The target is an HTH MerR-type domain-containing protein from Bradyrhizobium, possibly just one domain of it.

Target sequence: MSIYEHFLTHSDLLKLLPGLKAQTLRNWSRDGFVDVEERFPGVGADRKYSALGVIKLAAMHQLVELGVAVSVAREMTCELGPKVVTAWHLSRVSSHHERVLVWKEEDGTYTLSTRPPVGLERQNLPPAYIVLEIGLLTIEMRERMERLHLEEDAA

The starting design is a 65-residue minibinder: MEEFTLEYIEEIFEEAMEELSEEYDPGSEEYKEKLEKVRKVFEEFKKDIKEYLEEELEREREERE

Here is the predicted structure of the unmutated complex.
């Protein structure tokens, strides 16, 4: 299954993210916080979502559950694409797990460490920060997607 | 341009190769099979990253209009 292929429906999203209420998904969709690939509109086709988009949405949901404001969580997760793609592919052949560190700067902006969490680059971490285990989240979501696909084929 | 992708990807690939060499004898059929999987995954990874970066560049161009 390609991370970039758009075959997931709104119903699939709710099954993949059971802690996310349908009302919340509607509100986030209305506000433009759900990544939708729009390059495949077709006759009779509804909008579809990629695995990449759903995983970024899952990350956003986790941040909101931790108390991050919705608009801030969206801003944080829109930059996660390369880390998710990396985790999607390399988790199949390596024990390396991608992490993203997030903290608030004194000027009120948020900084994301897009550096590899296993890299040798030293970081000056603040006394408090958020760690997103993007590698583990991506693995979990891929497994859910594969399970969902098998259930649909069996039905 | 995202500079992390080349060096980072190479680091992750080397880590996967190191794990493979620790688990399997390089002359074995098991090693050969796993090596081919690692190479295939690496090629798929490069393709998807390229596509992602191309879409990000296009989206940024549209937003400036």
């Amino acid at each position: 299954m390609s991370i970039y292929e758009h075959f997931l429906t709104h119903s699939d999203l709710l099954k993949l993210l059971p802690g996310l209420k349908a009302q919340t998904l509607r509100n986030w969709s209305r506000d433009g916080f759900v990544d939708v690939e729009e390059r495949f509109p077709g006759v009779g086709a509804d909008r579809k979502y990629s695995a990449l988009g759903v995983i970024k949405l899952a990350a956003m949901h986790q941040l909101v559950e931790l108390g991050v404001a919705v608009s801030v969580a969206r801003e944080m997760t829109c930059e996660l694409g390369p880390k998710v793609v990396t985790a999607w592919h390399l988790s199949r052949v390596s024990s390396h797990h991608e992490r993203v560190l997030v903290w608030k700067e004194e000027d009120g902006t948020y900084t994301l460490s897009t550096r590899p969490p296993v890299g040798l680059e030293r970081q000056n971490l603040p006394p408090a920060y958020i760690v997103l285990e993007i590698g583990l989240l991506t693995i979990e979501m891929r497994e859910r997607m594969e399970r969902l696909h098998l259930e649909e084929d069996a039905a | 341009m995202e500079e992390f992708t080349l060096e980072y990807i190479e680091e992750i690939f080397e880590e996967a190769m190191e794990e493979l060499s620790e688990e399997y004898d390089p002359g074995s059929e098991e090693y050969k099979e796993k090596l081919e999987k690692v190479r295939k995954v690496f090629e798929e990874f490069k393709k998807d990253i390229k596509e992602y970066l191309e879409e990000e560049l296009e989206r940024e161009r549209e937003e400036r209009e």

The site follows the target's helical surface from Cys78 to Val93 and takes in loop residues, including Tyr4, Ser94, Ser95 and His96. All structures and binding effects described here are computed, not measured. Mutations are always in the binder, and each mutant is compared with the working design, the best so far.

## Positions 11, 45 and 49

What happens with glycine in place of Glu11, valine in place of Phe45 and threonine in place of Ile49? Glu11 has no stable contact, Phe45 lies against target Val85, Thr86 and His89, and Ile49 against target Pro82 and Val85.

The calculation disfavors this mutant and finds no reliable binding arrangement. Lost hydrophobic bulk and a helix-loosening glycine could both contribute.

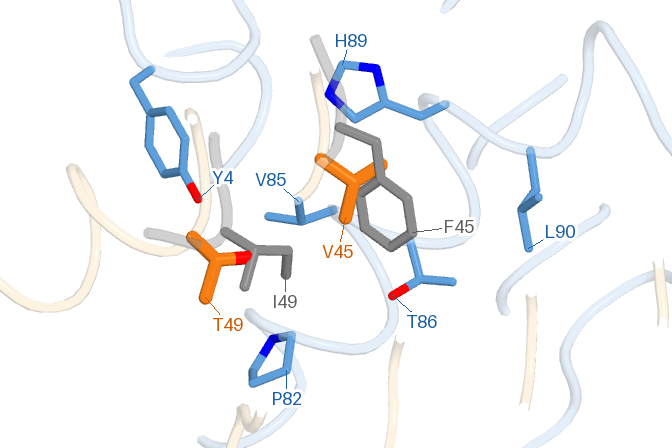
Valine for Phe45 and threonine for Ile49 near target Pro82, Val85 and His89, with old side chains gray, new ones orange and target residues blue. These views use one predicted model apiece and draw its polar contacts as dashes; the description keeps to bonds found in a majority of the models.

## Position 12

Ile12, on the first helix, touches target Leu90. Does leucine in its place matter?

It is predicted to stabilize the complex and joins the working design. Leucine touches target His96 as well as Leu90, probably because branching farther from the backbone improves its reach.

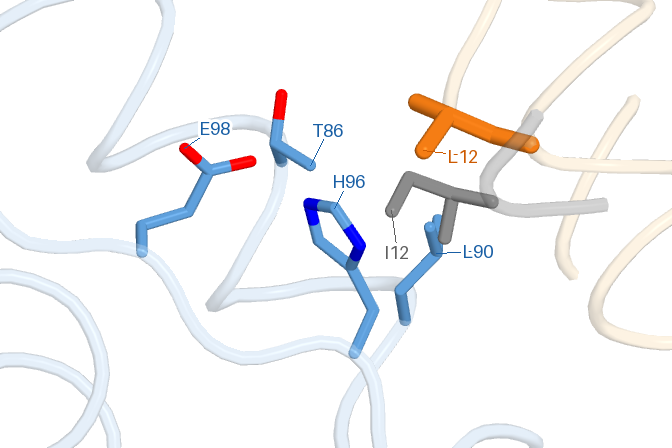
Leucine for Ile12, beside target Leu90 and His96.

## Positions 16, 34 and 51

Ala16 grazes target Val93 and Ser94, Lys34 has no lasting contact, and Glu51 rests on target Tyr4. How do valine in place of Ala16, arginine in place of Lys34 and isoleucine in place of Glu51 fare?

The calculation favors the trio, and all are kept. Their contacts stay the same, though binder Glu3 gains a salt bridge to target Lys83. Greasier side chains may suit target Val93 and Tyr4, but no single mutation can be credited.

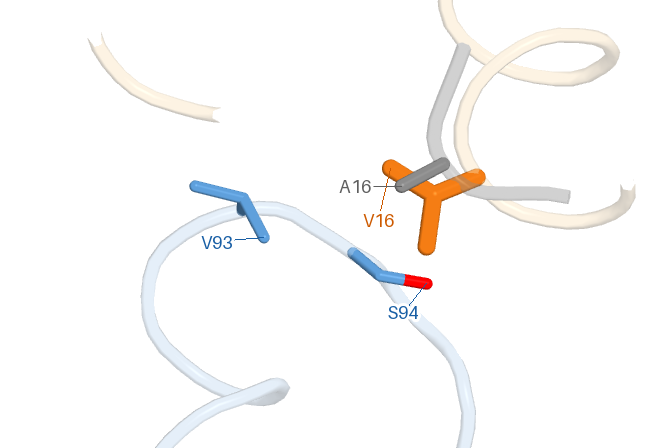
Valine for Ala16, near target Val93 and Ser94.

## Position 19

Glu19 hydrogen-bonds to target Ser94 and Ser95. What does glutamine in its place do?

Predicted binding is essentially unchanged, so glutamate stays. Glutamine still bonds to the side chain and backbone of target Ser95, suggesting that the charge is dispensable.

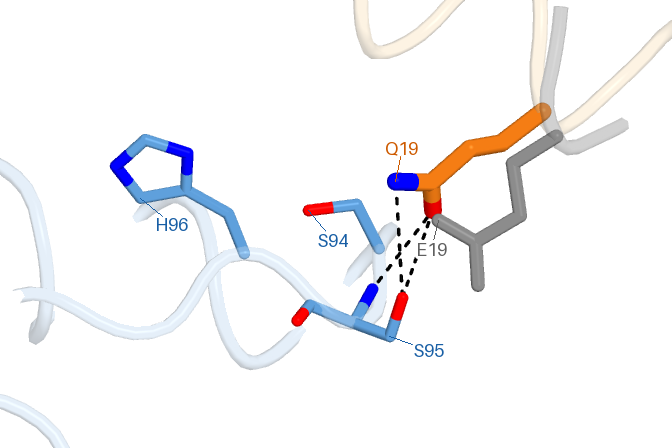
Glutamine for Glu19, beside target Ser94 and Ser95.

## Positions 4 and 11

Phe4 covers target Pro82 and Val85, and Glu11 now forms a salt bridge with target Arg115. What about leucine in place of Phe4 and arginine in place of Glu11?

The pair is predicted to destabilize the complex. Leucine keeps the same partners, but arginine brings positive charge close to target Arg115. Repulsion is a plausible cause, although losing the ring may also matter.

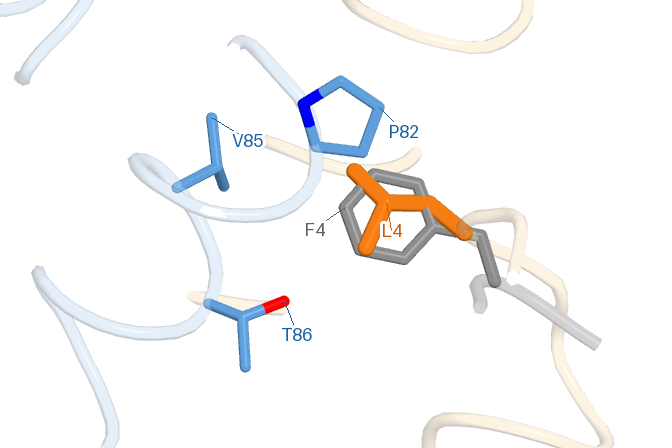
Leucine for Phe4, near target Pro82 and Val85.

## Positions 45 and 51

Phe45 spans target Val85, Thr86, His89 and Leu90, while Ile51 meets target Tyr4. What follows from glycine in place of Phe45 and valine in place of Ile51?

This mutant is disfavored by the calculation. Valine still reaches target Tyr4, but glycine only skims the target helix and the binder shifts, probably because the ring's space is left empty.

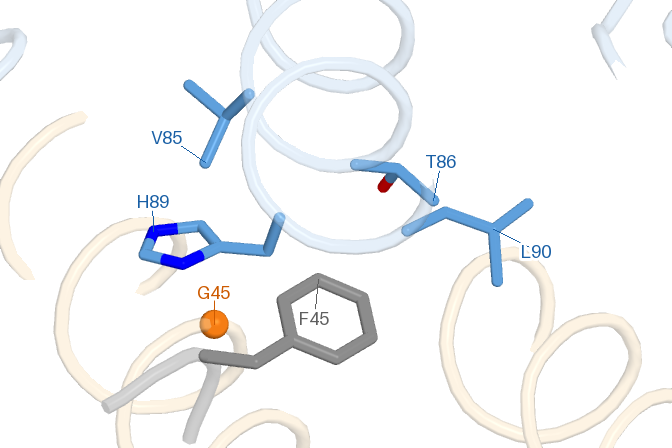
Glycine for Phe45, opposite target Val85, Thr86, His89 and Leu90.

## Positions 3, 44 and 52

Glu3 and Glu44 form salt bridges with target Lys83 and Arg92 respectively, and Tyr52 touches target Pro82. How do tyrosine in place of Glu3, aspartate in place of Glu44 and glutamine in place of Tyr52 compare?

They are predicted to destabilize the complex. Glutamine meets target Gly81 and Pro82, but both salt bridges vanish, which may explain the result. Tyrosine has no charge, and aspartate may be too short.

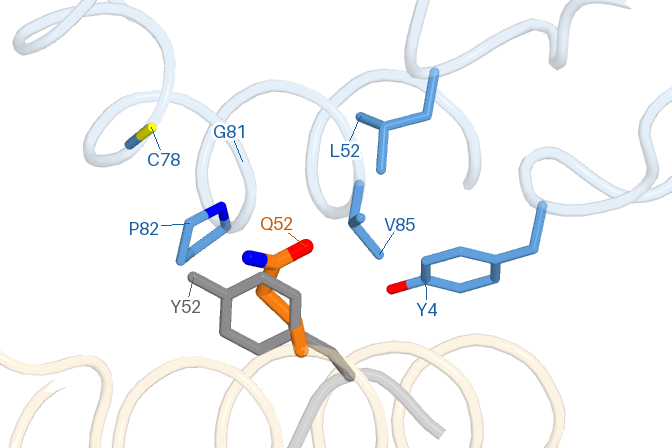
Glutamine for Tyr52, near target Gly81 and Pro82.

## Position 19 again

What if leucine stands in place of Glu19, the hydrogen-bond partner of target Ser94 and Ser95?

The calculation strongly disfavors it. Leucine holds no contact, and binder Glu15 loses its bond to target His96. Given the glutamine result, this loop appears to need a hydrogen-bonding partner.

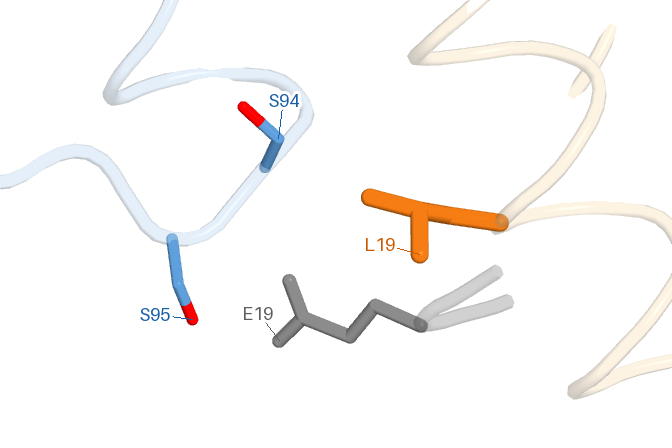
Leucine for Glu19, near target Ser94 and Ser95.

## Positions 2 and 12

Glu2 brushes target Arg115, and Leu12 sits against target Leu90 and His96. What comes of glutamine in place of Glu2 and methionine in place of Leu12?

The pair is favored by the calculation and enters the working design. Glutamine has no steady partner, methionine keeps leucine's contacts, and binder Val16 settles onto target Leu90 and Val93. Methionine's flexibility may allow a closer fit, though its effect is not isolated.

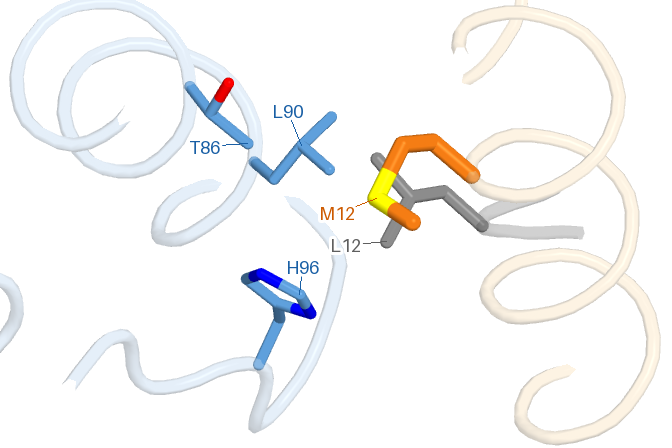
Methionine for Leu12, beside target Leu90 and His96.

## Position 52

Tyr52 lies against target Tyr4, Gly81 and Pro82. What is the effect of leucine in its place?

It is predicted to destabilize the complex greatly. Leucine keeps those partners and adds a backbone hydrogen bond to target Tyr4, so its contacts do not explain the loss. A flat ring may fit better here.

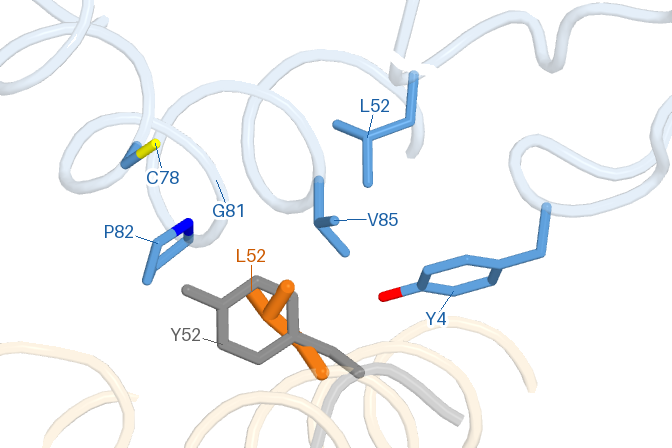
Leucine for Tyr52, near target Tyr4, Gly81 and Pro82.

## Position 59

Arg59 has no persistent target contact. Does lysine in its place register?

The calculation is indifferent, and arginine remains. Lysine comes near the like-charged target Lys56, apparently at little cost in this peripheral spot.

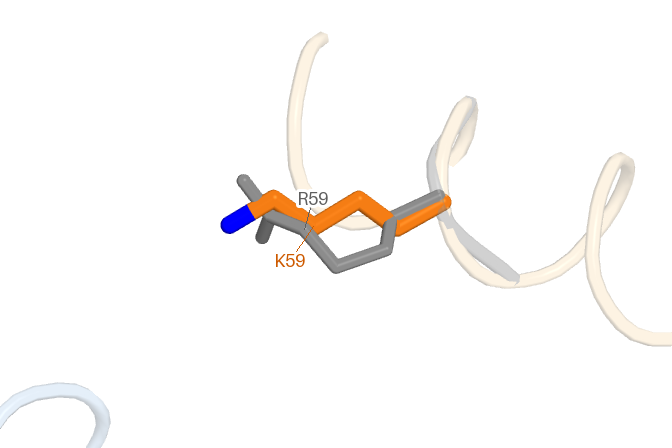
Lysine for Arg59, with no target residue close enough to draw.

## Positions 19, 37 and 41

Glu19 bonds to target Ser95, Lys37 bonds to the backbone of target Arg92, and Val41 nestles among target His89, Arg92 and Val93. What about histidine in place of Glu19, valine in place of Lys37 and tyrosine in place of Val41?

Together they are heavily disfavored by the calculation, with no dependable pose. Valine's side chain cannot hydrogen-bond, histidine may miss the serines, and tyrosine may crowd the target helix.

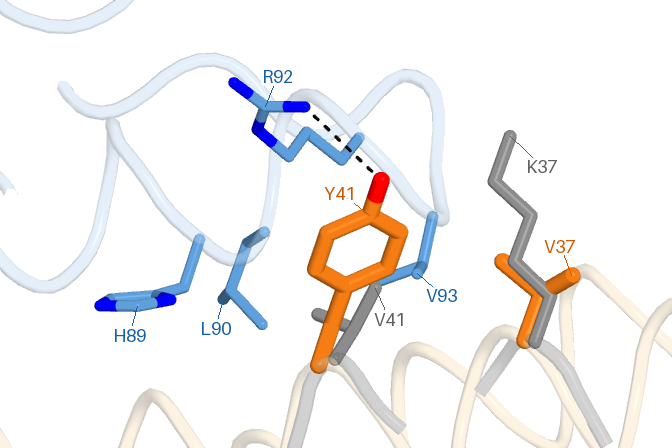
Tyrosine for Val41 and valine for Lys37, near target His89, Arg92 and Val93.

## Positions 4, 48 and 51

Phe4 touches target Pro82 and Val85, Asp48 hydrogen-bonds to target Ser2 and His89, and Ile51 leans on target Tyr4. How do glutamate in place of Phe4, glutamate in place of Asp48 and asparagine in place of Ile51 fare?

Severe destabilization is predicted, and no credible pose emerges. Hydrophobic contacts turn polar, and the longer acid may overshoot its partners.

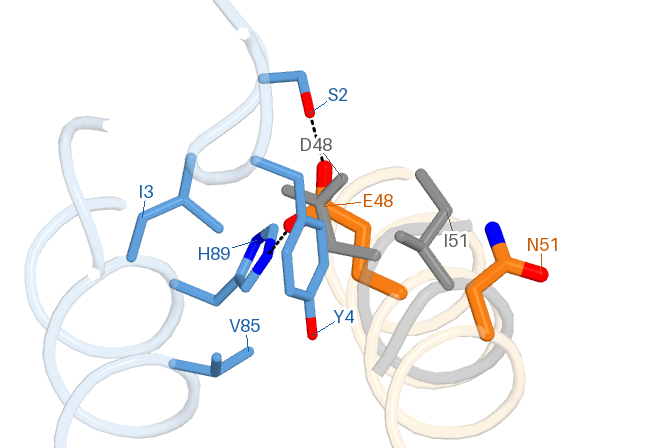
Glutamate for Asp48 and asparagine for Ile51, near target Ser2, Tyr4 and His89.

## Position 45

What does threonine in place of Phe45 do on its own, where the ring covers target Val85, Thr86, His89 and Leu90?

It is strongly disfavored by the calculation. Threonine touches target Thr86 and His89 but misses Val85 and Leu90. Consistent with the valine and glycine mutants, a small side chain seems unable to span this patch.

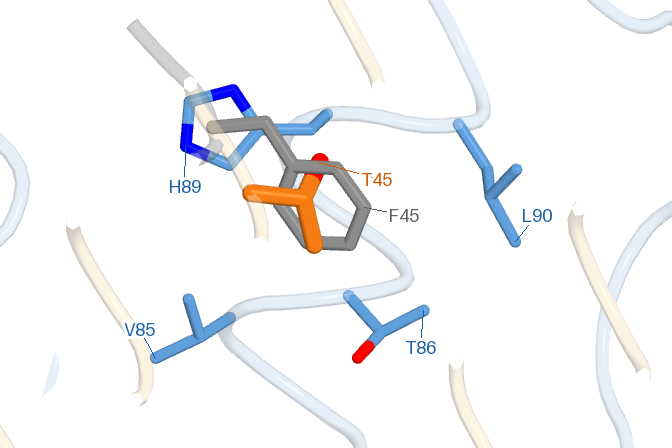
Threonine for Phe45, facing target Val85, Thr86, His89 and Leu90.

## Positions 15, 48 and 52

Glu15 bonds to target His96, Asp48 bonds to target Ser2 and His89, and Tyr52 meets target Tyr4, Gly81 and Pro82. What happens with tyrosine in place of Glu15, histidine in place of Asp48 and tryptophan in place of Tyr52?

The set is predicted to destabilize the complex substantially. Histidine preserves the hydrogen bonds, but tyrosine trades its predecessor's bond for packing against target His96 and Pro117, and tryptophan retains only target Pro82. The larger rings may fit poorly.

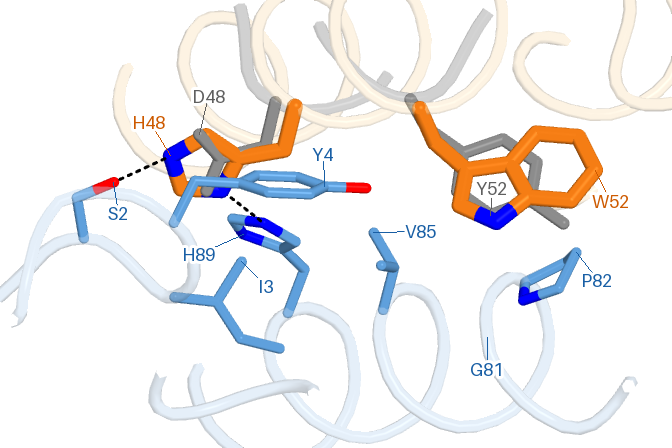
Histidine for Asp48 and tryptophan for Tyr52, near target Tyr4, Pro82 and His89.

## Positions 3, 4 and 16

Glu3 pairs with target Lys83, Phe4 covers target Pro82 and Val85, and Val16 meets target Leu90 and Val93. What of phenylalanine in place of Glu3, glutamine in place of Phe4 and isoleucine in place of Val16?

The calculation disfavors them by a wide margin. The salt bridge disappears, glutamine misses target Val85, and isoleucine makes only glancing contact. Any of these losses could contribute.

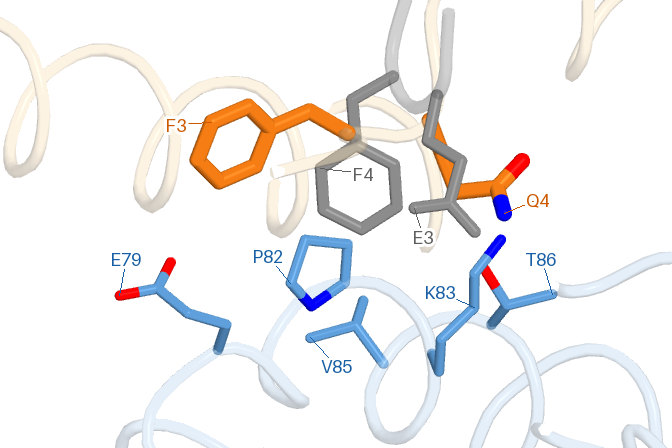
Glutamine for Phe4 and phenylalanine for Glu3, near target Pro82, Lys83 and Val85.

## Positions 52 and 62

Tyr52 touches target Tyr4, Gly81 and Pro82, while Glu62 has no regular partner. How do phenylalanine in place of Tyr52 and arginine in place of Glu62 compare?

Predicted stability holds about level, and neither is adopted. Arginine stays clear of the target, and phenylalanine keeps target Gly81 and Pro82, suggesting that the ring matters more than the hydroxyl.

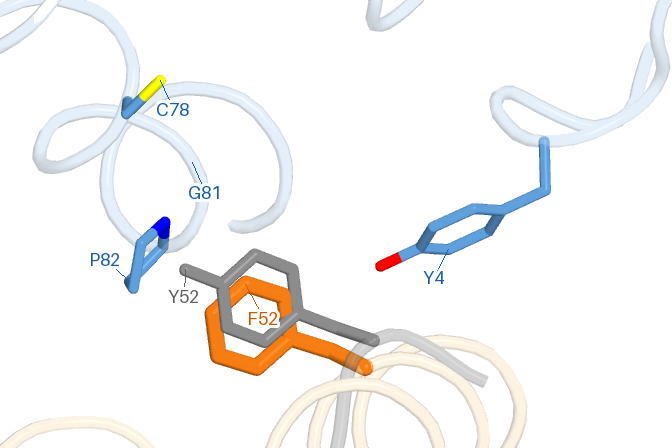
Phenylalanine for Tyr52, beside target Gly81 and Pro82.

## The resulting design

The best design carries Gln2, Met12, Val16, Arg34 and Ile51. It is strongly favored over the start, with a confidently predicted interface.

Final sequence: MQEFTLEYIEEMFEEVMEELSEEYDPGSEEYKERLEKVRKVFEEFKKDIKIYLEEELEREREERE

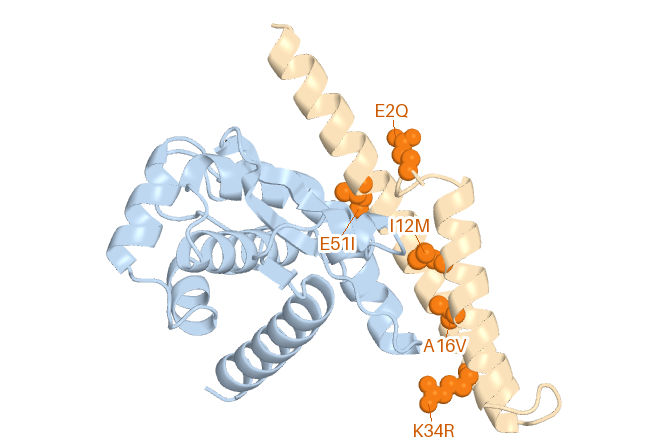
The final complex, with the target pale blue, the binder pale orange and side chains that differ from the start as orange spheres.

The predictions favor a hydrophobic face along the target helix. Single mutations give the clearest support for a large ring at binder position 45, spanning target Val85 to Leu90, and tyrosine at 52 over target Gly81 and Pro82, where phenylalanine also seems tolerated. Position 12 prefers leucine or methionine, reaching target Leu90 and His96. Position 19 needs a hydrogen-bonding partner for target Ser95, such as glutamate or glutamine.

Combined mutations more tentatively favor keeping binder Phe4, Val16, Val41 and Ile51 for packing, Glu15, Lys37 and Asp48 for hydrogen bonds, and Glu3 and Glu44 opposite target Lys83 and Arg92. The calculations argue against shrinking position 45, placing leucine at 19 or 52 and, less certainly, bringing positive charge near target Arg115.